Designing a nanobody against a DUF1922 protein

The binder covered a surface of strands, loops and nearby helices on a DUF1922 domain-containing protein from TACK group archaea. This patch mixed positively charged arginines with exposed hydrophobic side chains.

Target sequence: MIPLSMKRYVVALCHNCGEPRVVRMPARSFLCFRCGCRNSVSKVKFVGASDDIDEATYIAKRVRLARH

Starting nanobody: EVQLVESGGGLVQPGGSLRLSCAASGFTSSDYDYAWFRQAPGKEREGVSGIDPQTGTIYYADSVKGRFTISSDNAKNTVYLQMNSLRPEDTAVYYCARNDYIYDDDGEPVEKDYWGKGTLVTVSS

Modelled complex:
Amino acid sequence: MIPLSMKRYVVALCHNCGEPRVVRMPARSFLCFRCGCRNSVSKVKFVGASDDIDEATYIAKRVRLARH
Amino acid sequence: EVQLVESGGGLVQPGGSLRLSCAASGFTSSDYDYAWFRQAPGKEREGVSGIDPQTGTIYYADSVKGRFTISSDNAKNTVYLQMNSLRPEDTAVYYCARNDYIYDDDGEPVEKDYWGKGTLVTVSS
Repeated sequence: MIPLSMKRYVVALCHNCGEPRVVRMPARSFLCFRCGCRNSVSKVKFVGASDDIDEATYIAKRVRLARH
Repeated sequence: EVQLVESGGGLVQPGGSLRLSCAASGFTSSDYDYAWFRQAPGKEREGVSGIDPQTGTIYYADSVKGRFTISSDNAKNTVYLQMNSLRPEDTAVYYCARNDYIYDDDGEPVEKDYWGKGTLVTVSS
């Protein structure tokens, strides 16, 4: 389990459509840019975390491409 | 108090262009993101584009990539959607959404999302 409280950015998957999003912590939820569903940070799947925004963005981009 | 006002919708021929604006007023948060969503009759609402200045994230739906451009003017609290090469399939009500990150009285992060009333874009075939 990635310790979310220690990283500035997490890469989370929307519970409804699976679209990855970079979320700046702390946050309780985020709006999915693809489907518009509100996602609880405590309940979603995480696929990466980093203190470096460029690394987090890269992770999200790679995950998006791999899903198709 | 707080408002999102969309403008720029209308009727346009296929191949034409429109520029949507979403002016935000009354907001005090410096930590927010914007998105454009659209909903055609009988279809689910779908994301068109999004911009998160805190993370530098820009999102485009595959169906609009290369044709639509999102931008923001933070000094004017306005987000724009430039829509080029419009197609009949782009016909929908377009909504501006803003998500503000704020904190409650206990210091816990909360967010609030706000939605405009929408602006109709019709691309005639």

Each step made one edit to the template, the best design so far, and was compared with it. Numbering runs sequentially along each chain and follows no antibody scheme. All structures and binding effects here were computed, and none was measured in a laboratory.

Step 1. Asp33 to Ser edited a CDR1 residue that formed a salt bridge with target Arg21 and lay against target Phe33. The variant was predicted to bind better and became the template. Serine only grazed both partners, while binder Glu111 gained a hydrogen bond to the backbone of target Ser29. A smaller, neutral side chain may have fitted more easily beside the aromatic ring.

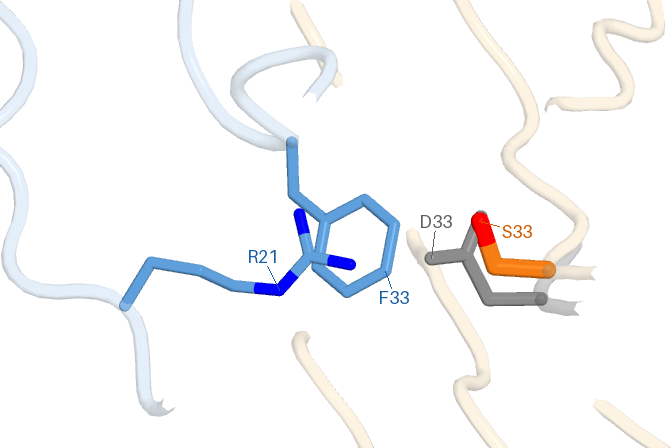
Asp33 to Ser near target Arg21 and Phe33, with the old side chain gray, the new one orange and target residues blue. Here and below, any dashes link polar atoms that lie close in one sampled model; a bond that most other predictions lack is treated as absent in the text.

Step 2. Lys112 to Asp reversed the charge of a CDR3 residue with no lasting target contact. Predicted binding was essentially unchanged, and the template kept lysine. The aspartate paired with target Arg38, but binder Asp113 already did so, which perhaps left little to gain.

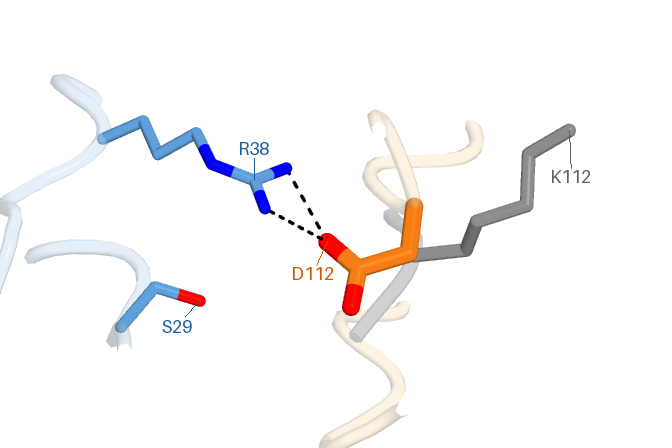
Lys112 to Asp, with target Ser29 and Arg38.

Step 3. The binder's Thr57 to Ile edit, in CDR2, replaced a side chain resting on target Phe33. The result was a poorer predicted binder and was dropped. Isoleucine touched target Val22 and Ile53 instead, and binder Thr55 lost Val22. The larger group apparently competed with its neighbor for one hydrophobic spot.

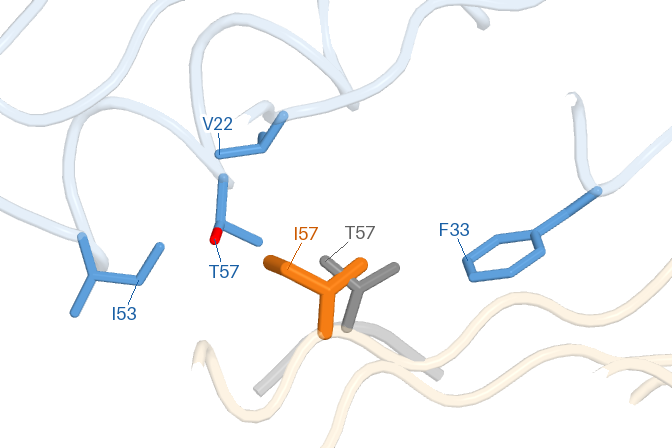
Binder Thr57 to Ile, with target Val22, Phe33, Ile53 and Thr57.

Step 4. Ser33 to His put a ring where the binder's serine lightly touched target Arg21 and Phe33. This was computed to be strongly unfavorable, so serine stayed. The variant could not be placed reliably on the target, leaving no contacts to interpret, though crowding would fit the earlier preference for serine over aspartate.

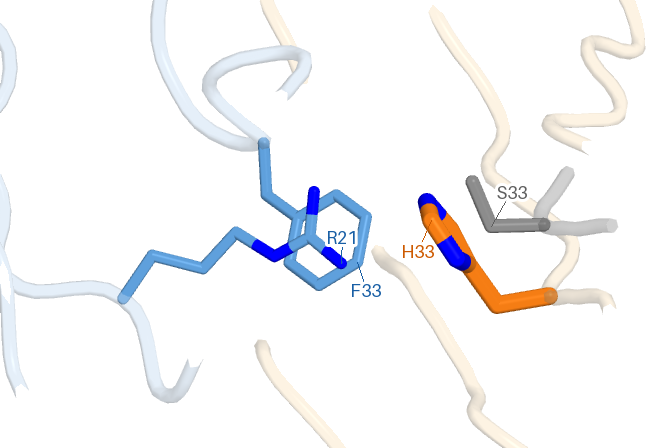
Ser33 to His, with target Arg21 and Phe33.

Step 5. Thr55 to Pro changed a CDR2 residue nestled against target Tyr9, Val22 and Ile53. The variant was predicted to bind worse and was set aside. Proline kept Tyr9 and Ile53 but exchanged Val22 for Arg24, and binder Asp113 and Trp115 lost contact with target Leu31. Its rigid ring probably matched the site less well than branched threonine.

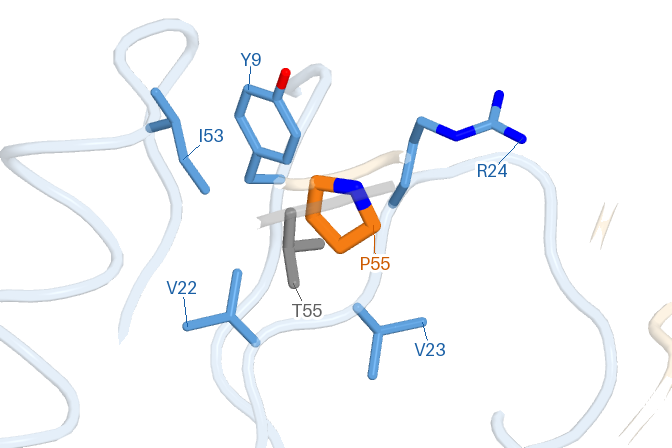
Thr55 to Pro, with target Tyr9, Val22, Val23, Arg24 and Ile53.

Step 6. Thr55 to Asn brought an amide to the same three target residues. It gave a far poorer predicted binder, and threonine remained. Only the Ile53 contact survived, and binder Asp52 came away from target Phe33. A polar group without threonine's methyl presumably suited this nonpolar patch badly.

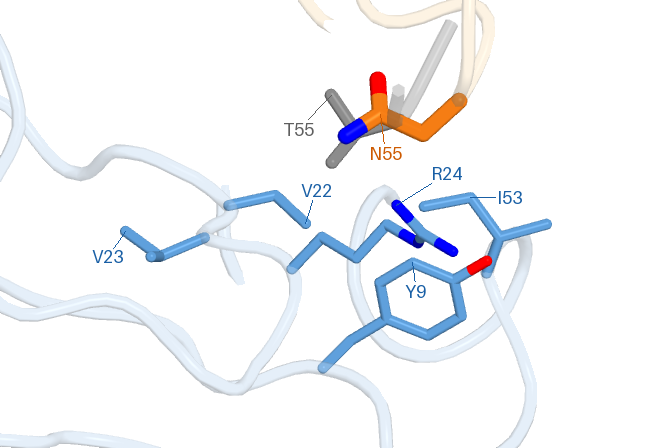
Thr55 to Asn, with target Tyr9, Val22, Val23, Arg24 and Ile53.

Step 7. Glu111 to Leu replaced a CDR3 residue that lay along target Arg28 and Ser29, hydrogen bonding to both backbones and to the serine side chain. The design was predicted to bind much worse and was discarded. No dependable binding arrangement emerged. Leucine's side chain cannot accept hydrogen bonds, so the loop likely lost an anchor.

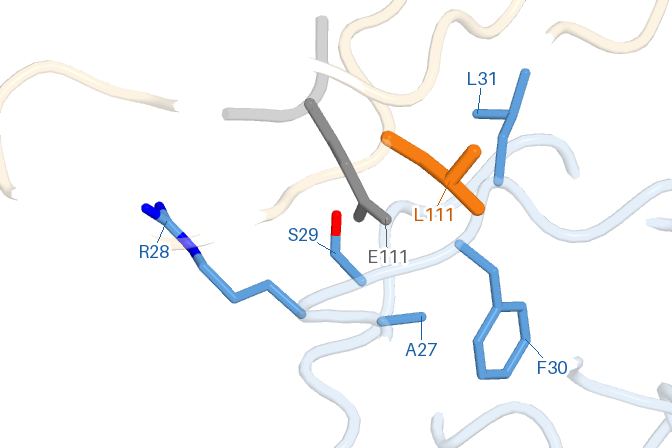
Glu111 to Leu, laid onto the earlier design's pose, with target Ala27, Arg28, Ser29, Phe30 and Leu31.

Step 8. Asn99 to Asp added a negative charge in CDR3, where asparagine only brushed target Phe30 and Leu31. The edit was computed to be favorable and was carried forward. Aspartate formed a salt bridge with target Arg38, pressed against Leu31 and hydrogen bonded to its backbone. Either the charge pairing or the closer fit could have supplied the gain.

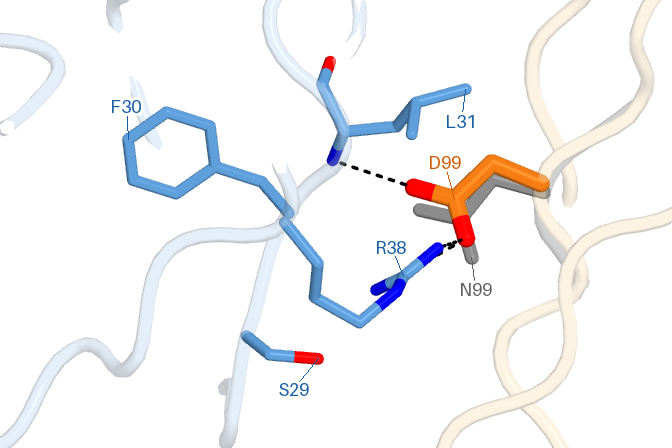
Asn99 to Asp, with target Ser29, Phe30, Leu31 and Arg38.

Step 9. Tyr103 to Trp enlarged a CDR3 side chain that just reached target Pro26. Predicted binding stayed about level, so the template stood. Tryptophan found no steady partner, and binder Pro109 lost its backbone hydrogen bond to target Arg28. The position seemed too peripheral to use the extra surface.

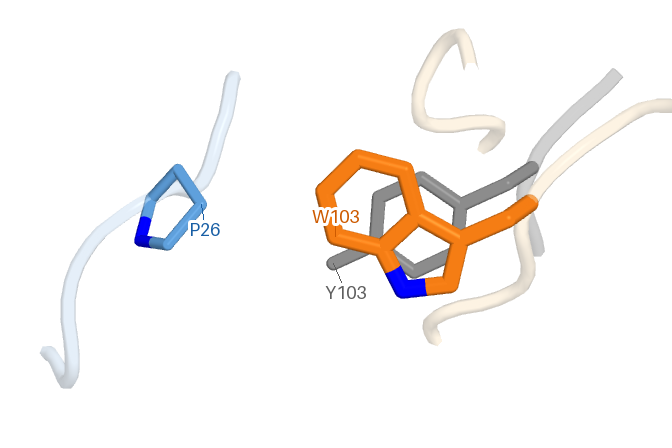
Tyr103 to Trp, with target Pro26.

Step 10. Asp113 to Glu lengthened a CDR3 residue that touched target Leu31 and formed a salt bridge with target Arg38. This better predicted binder became the template. Glutamate kept the bridge but left Leu31, as did binder Asp99, while framework Phe37 gained contact with that leucine. The longer reach may have preserved the charge pair while allowing better hydrophobic packing.

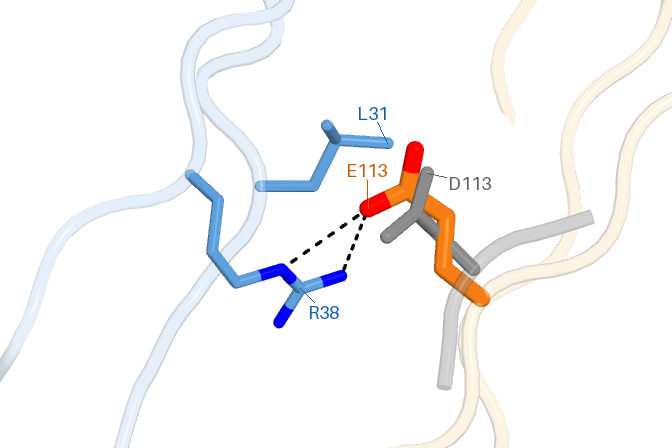
Asp113 to Glu, with target Leu31 and Arg38.

Step 11. Tyr103 to Phe removed the hydroxyl from the binder ring skimming target Pro26. The edit was computed to be roughly neutral and was not kept. Phenylalanine sat more firmly on the proline, but this outlying contact apparently counted for little.

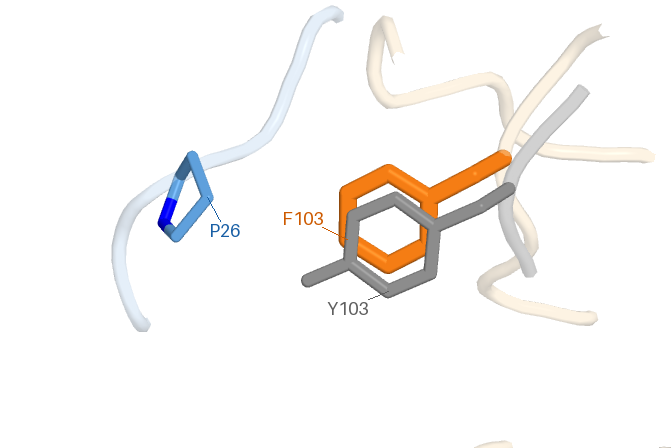
Tyr103 to Phe, with target Pro26.

Step 12. Gly50 to Ile added a branched side chain in CDR2, where glycine made slight contact with target Phe33. The variant was predicted to bind far worse, and glycine stayed. Isoleucine met the ring, but binder Ala35, Asp52 and Thr57 all lost it. The new group probably occupied space that Phe33 needed.

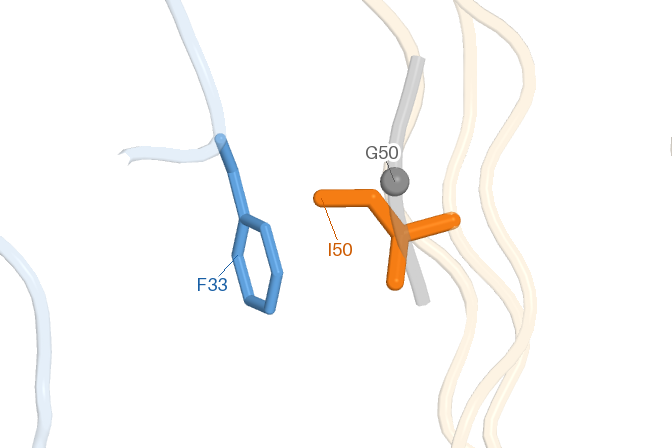
Gly50 to Ile, with target Phe33.

Step 13. Thr55 to Gly removed the binder side chain that lay against target Tyr9, Val22 and Ile53. This was computed to be unfavorable and was not adopted. Glycine only grazed target Ile53 and Thr57, and binder Asp52 and Thr57 slipped off target Phe33. Threonine's packing thus seemed to steady the surrounding loop too.

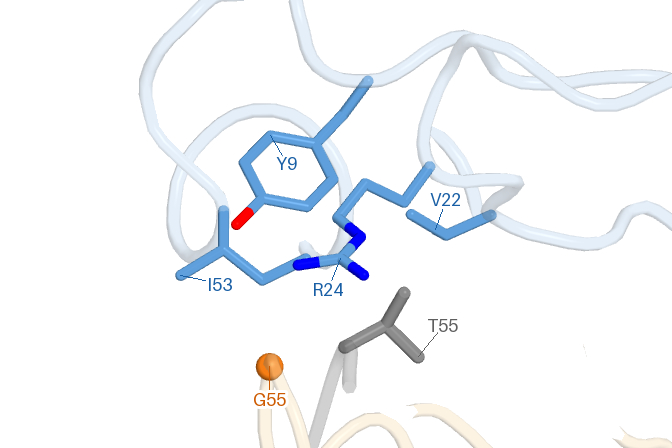
Thr55 to Gly, with target Tyr9, Val22, Arg24 and Ile53.

Step 14. Tyr103 to Arg put a positive charge at the binder's glancing contact with target Pro26. The variant was predicted to bind about equally well, and tyrosine remained. Arginine touched the proline just as lightly, again suggesting a tolerant edge position.

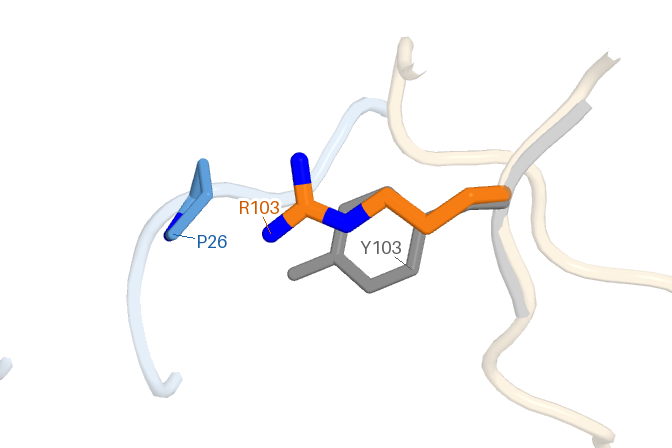
Tyr103 to Arg, with target Pro26.

Step 15. Ile51 to Thr made a CDR2 residue at the fringe of target Phe33 smaller and more polar. It was a comparable predicted binder, leaving the template unchanged. The contact stayed marginal, probably because this side chain usually faces into the nanobody.

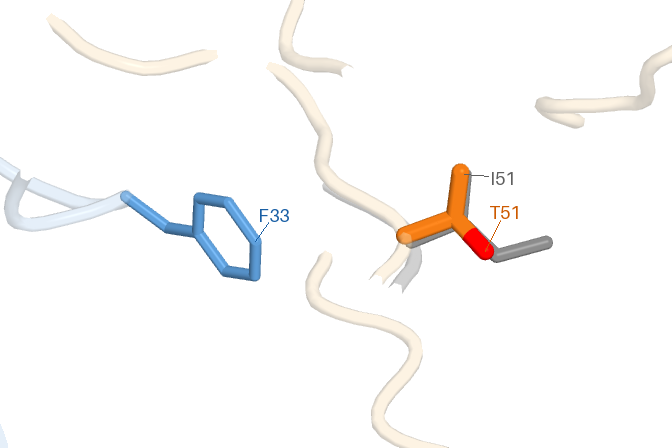
Ile51 to Thr, with target Phe33.

Step 16. Tyr34 to Ser removed a CDR1 ring from another residue that scarcely met target Phe33. Predicted binding hardly moved, and the edit was left out. Serine kept the faint contact, and binder Ser33 settled against Phe33. The tyrosine ring apparently offered the target little.

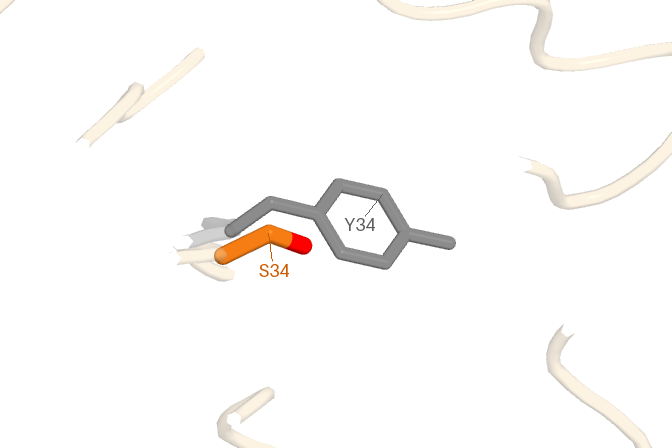
Tyr34 to Ser, with no target residue close enough to be drawn.

Step 17. Gly50 to Ser placed a small polar group where the binder's glycine bordered target Phe33. The edit was computed to be highly unfavorable, so glycine was retained. Serine contacted the ring, but binder Asp52 lost both Phe33 and its salt bridge to target Arg21, which paired with binder Asp99 instead. Since a polar and a hydrophobic replacement both fared badly, lack of room was the likely cause.

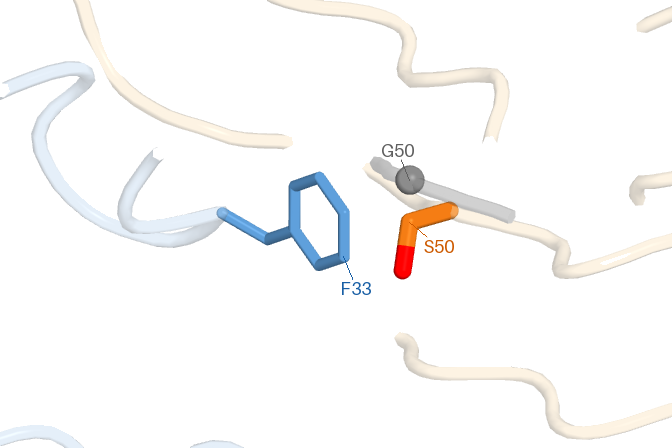
Gly50 to Ser, with target Phe33.

Step 18. Glu113 to Phe exchanged the binder's acid, paired with target Arg38, for an aromatic ring. A much poorer predicted binder resulted and was dropped. The ring lay against target Phe30, Leu31 and Arg38, but the salt bridges from both binder positions 113 and 99 disappeared. Extra packing seemingly could not make up for losing both.

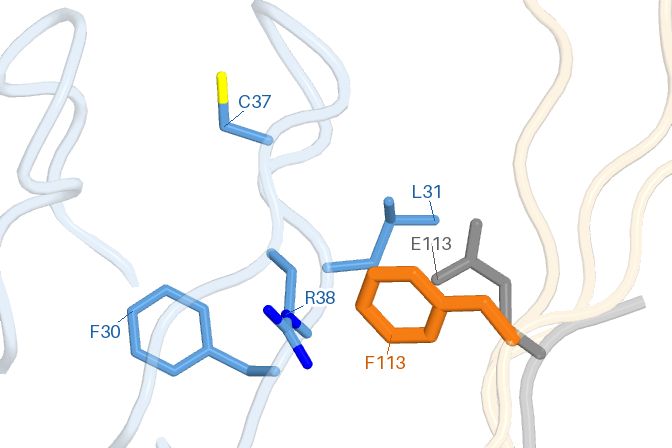
Glu113 to Phe, with target Phe30, Leu31, Cys37 and Arg38.

Step 19. Asp99 to Val replaced the binder's other acidic partner of target Arg38. The variant was predicted to bind about as well, and aspartate stayed. Valine gave up the salt bridge and rested on target Leu31. With binder Glu113 still serving Arg38, hydrophobic contact could apparently substitute for charge here.

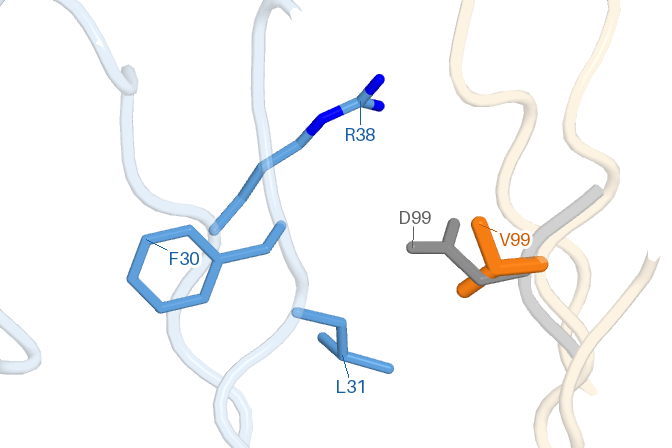
Asp99 to Val, with target Phe30, Leu31 and Arg38.

The best design carried Asp33 to Ser, Asn99 to Asp and Asp113 to Glu. It was predicted to bind far better than the starting nanobody, with a confidently modelled interface.

Final nanobody: EVQLVESGGGLVQPGGSLRLSCAASGFTSSDYSYAWFRQAPGKEREGVSGIDPQTGTIYYADSVKGRFTISSDNAKNTVYLQMNSLRPEDTAVYYCARDDYIYDDDGEPVEKEYWGKGTLVTVSS

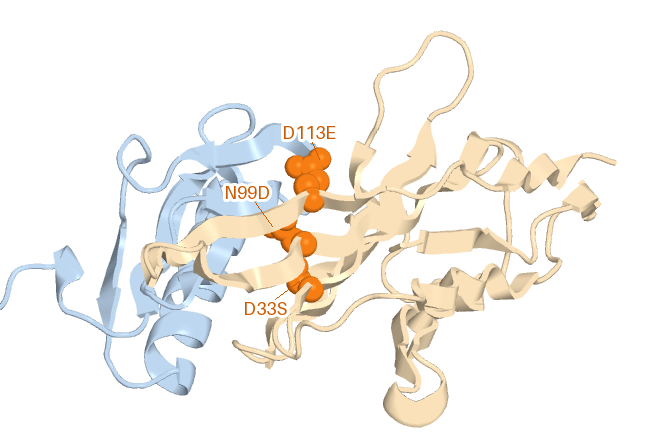
The final complex, with the target pale blue, the binder pale orange and side chains that differ from the start as orange spheres.

For this target, the predictions favored room for Phe33, surrounded by binder Ala35, Phe37, Asp52, Thr57 and Tyr59. That meant glycine at binder position 50, with serine preferred at 33. The target's Tyr9, Val22 and Ile53 patch was best served by binder Thr55, compact and branched, with no enlargement of its neighbor at 57.

The predictions also favored well-placed acids: binder Glu111 to hydrogen bond with target Arg28 and Ser29, and binder Glu113 to pair with target Arg38. Binder position 99 accepted either aspartate or valine. Salt bridges from binder Asp52 to target Arg21 and from binder Asp62 to target Arg64 were present in the final model, though neither acid was edited.

Binder positions 34, 51, 103 and 112 tolerated the replacements tried. The edits to avoid, by these predictions, were those that crowded target Phe33, replaced binder Thr55, or traded the acids at binder 111 and 113 for hydrophobic groups.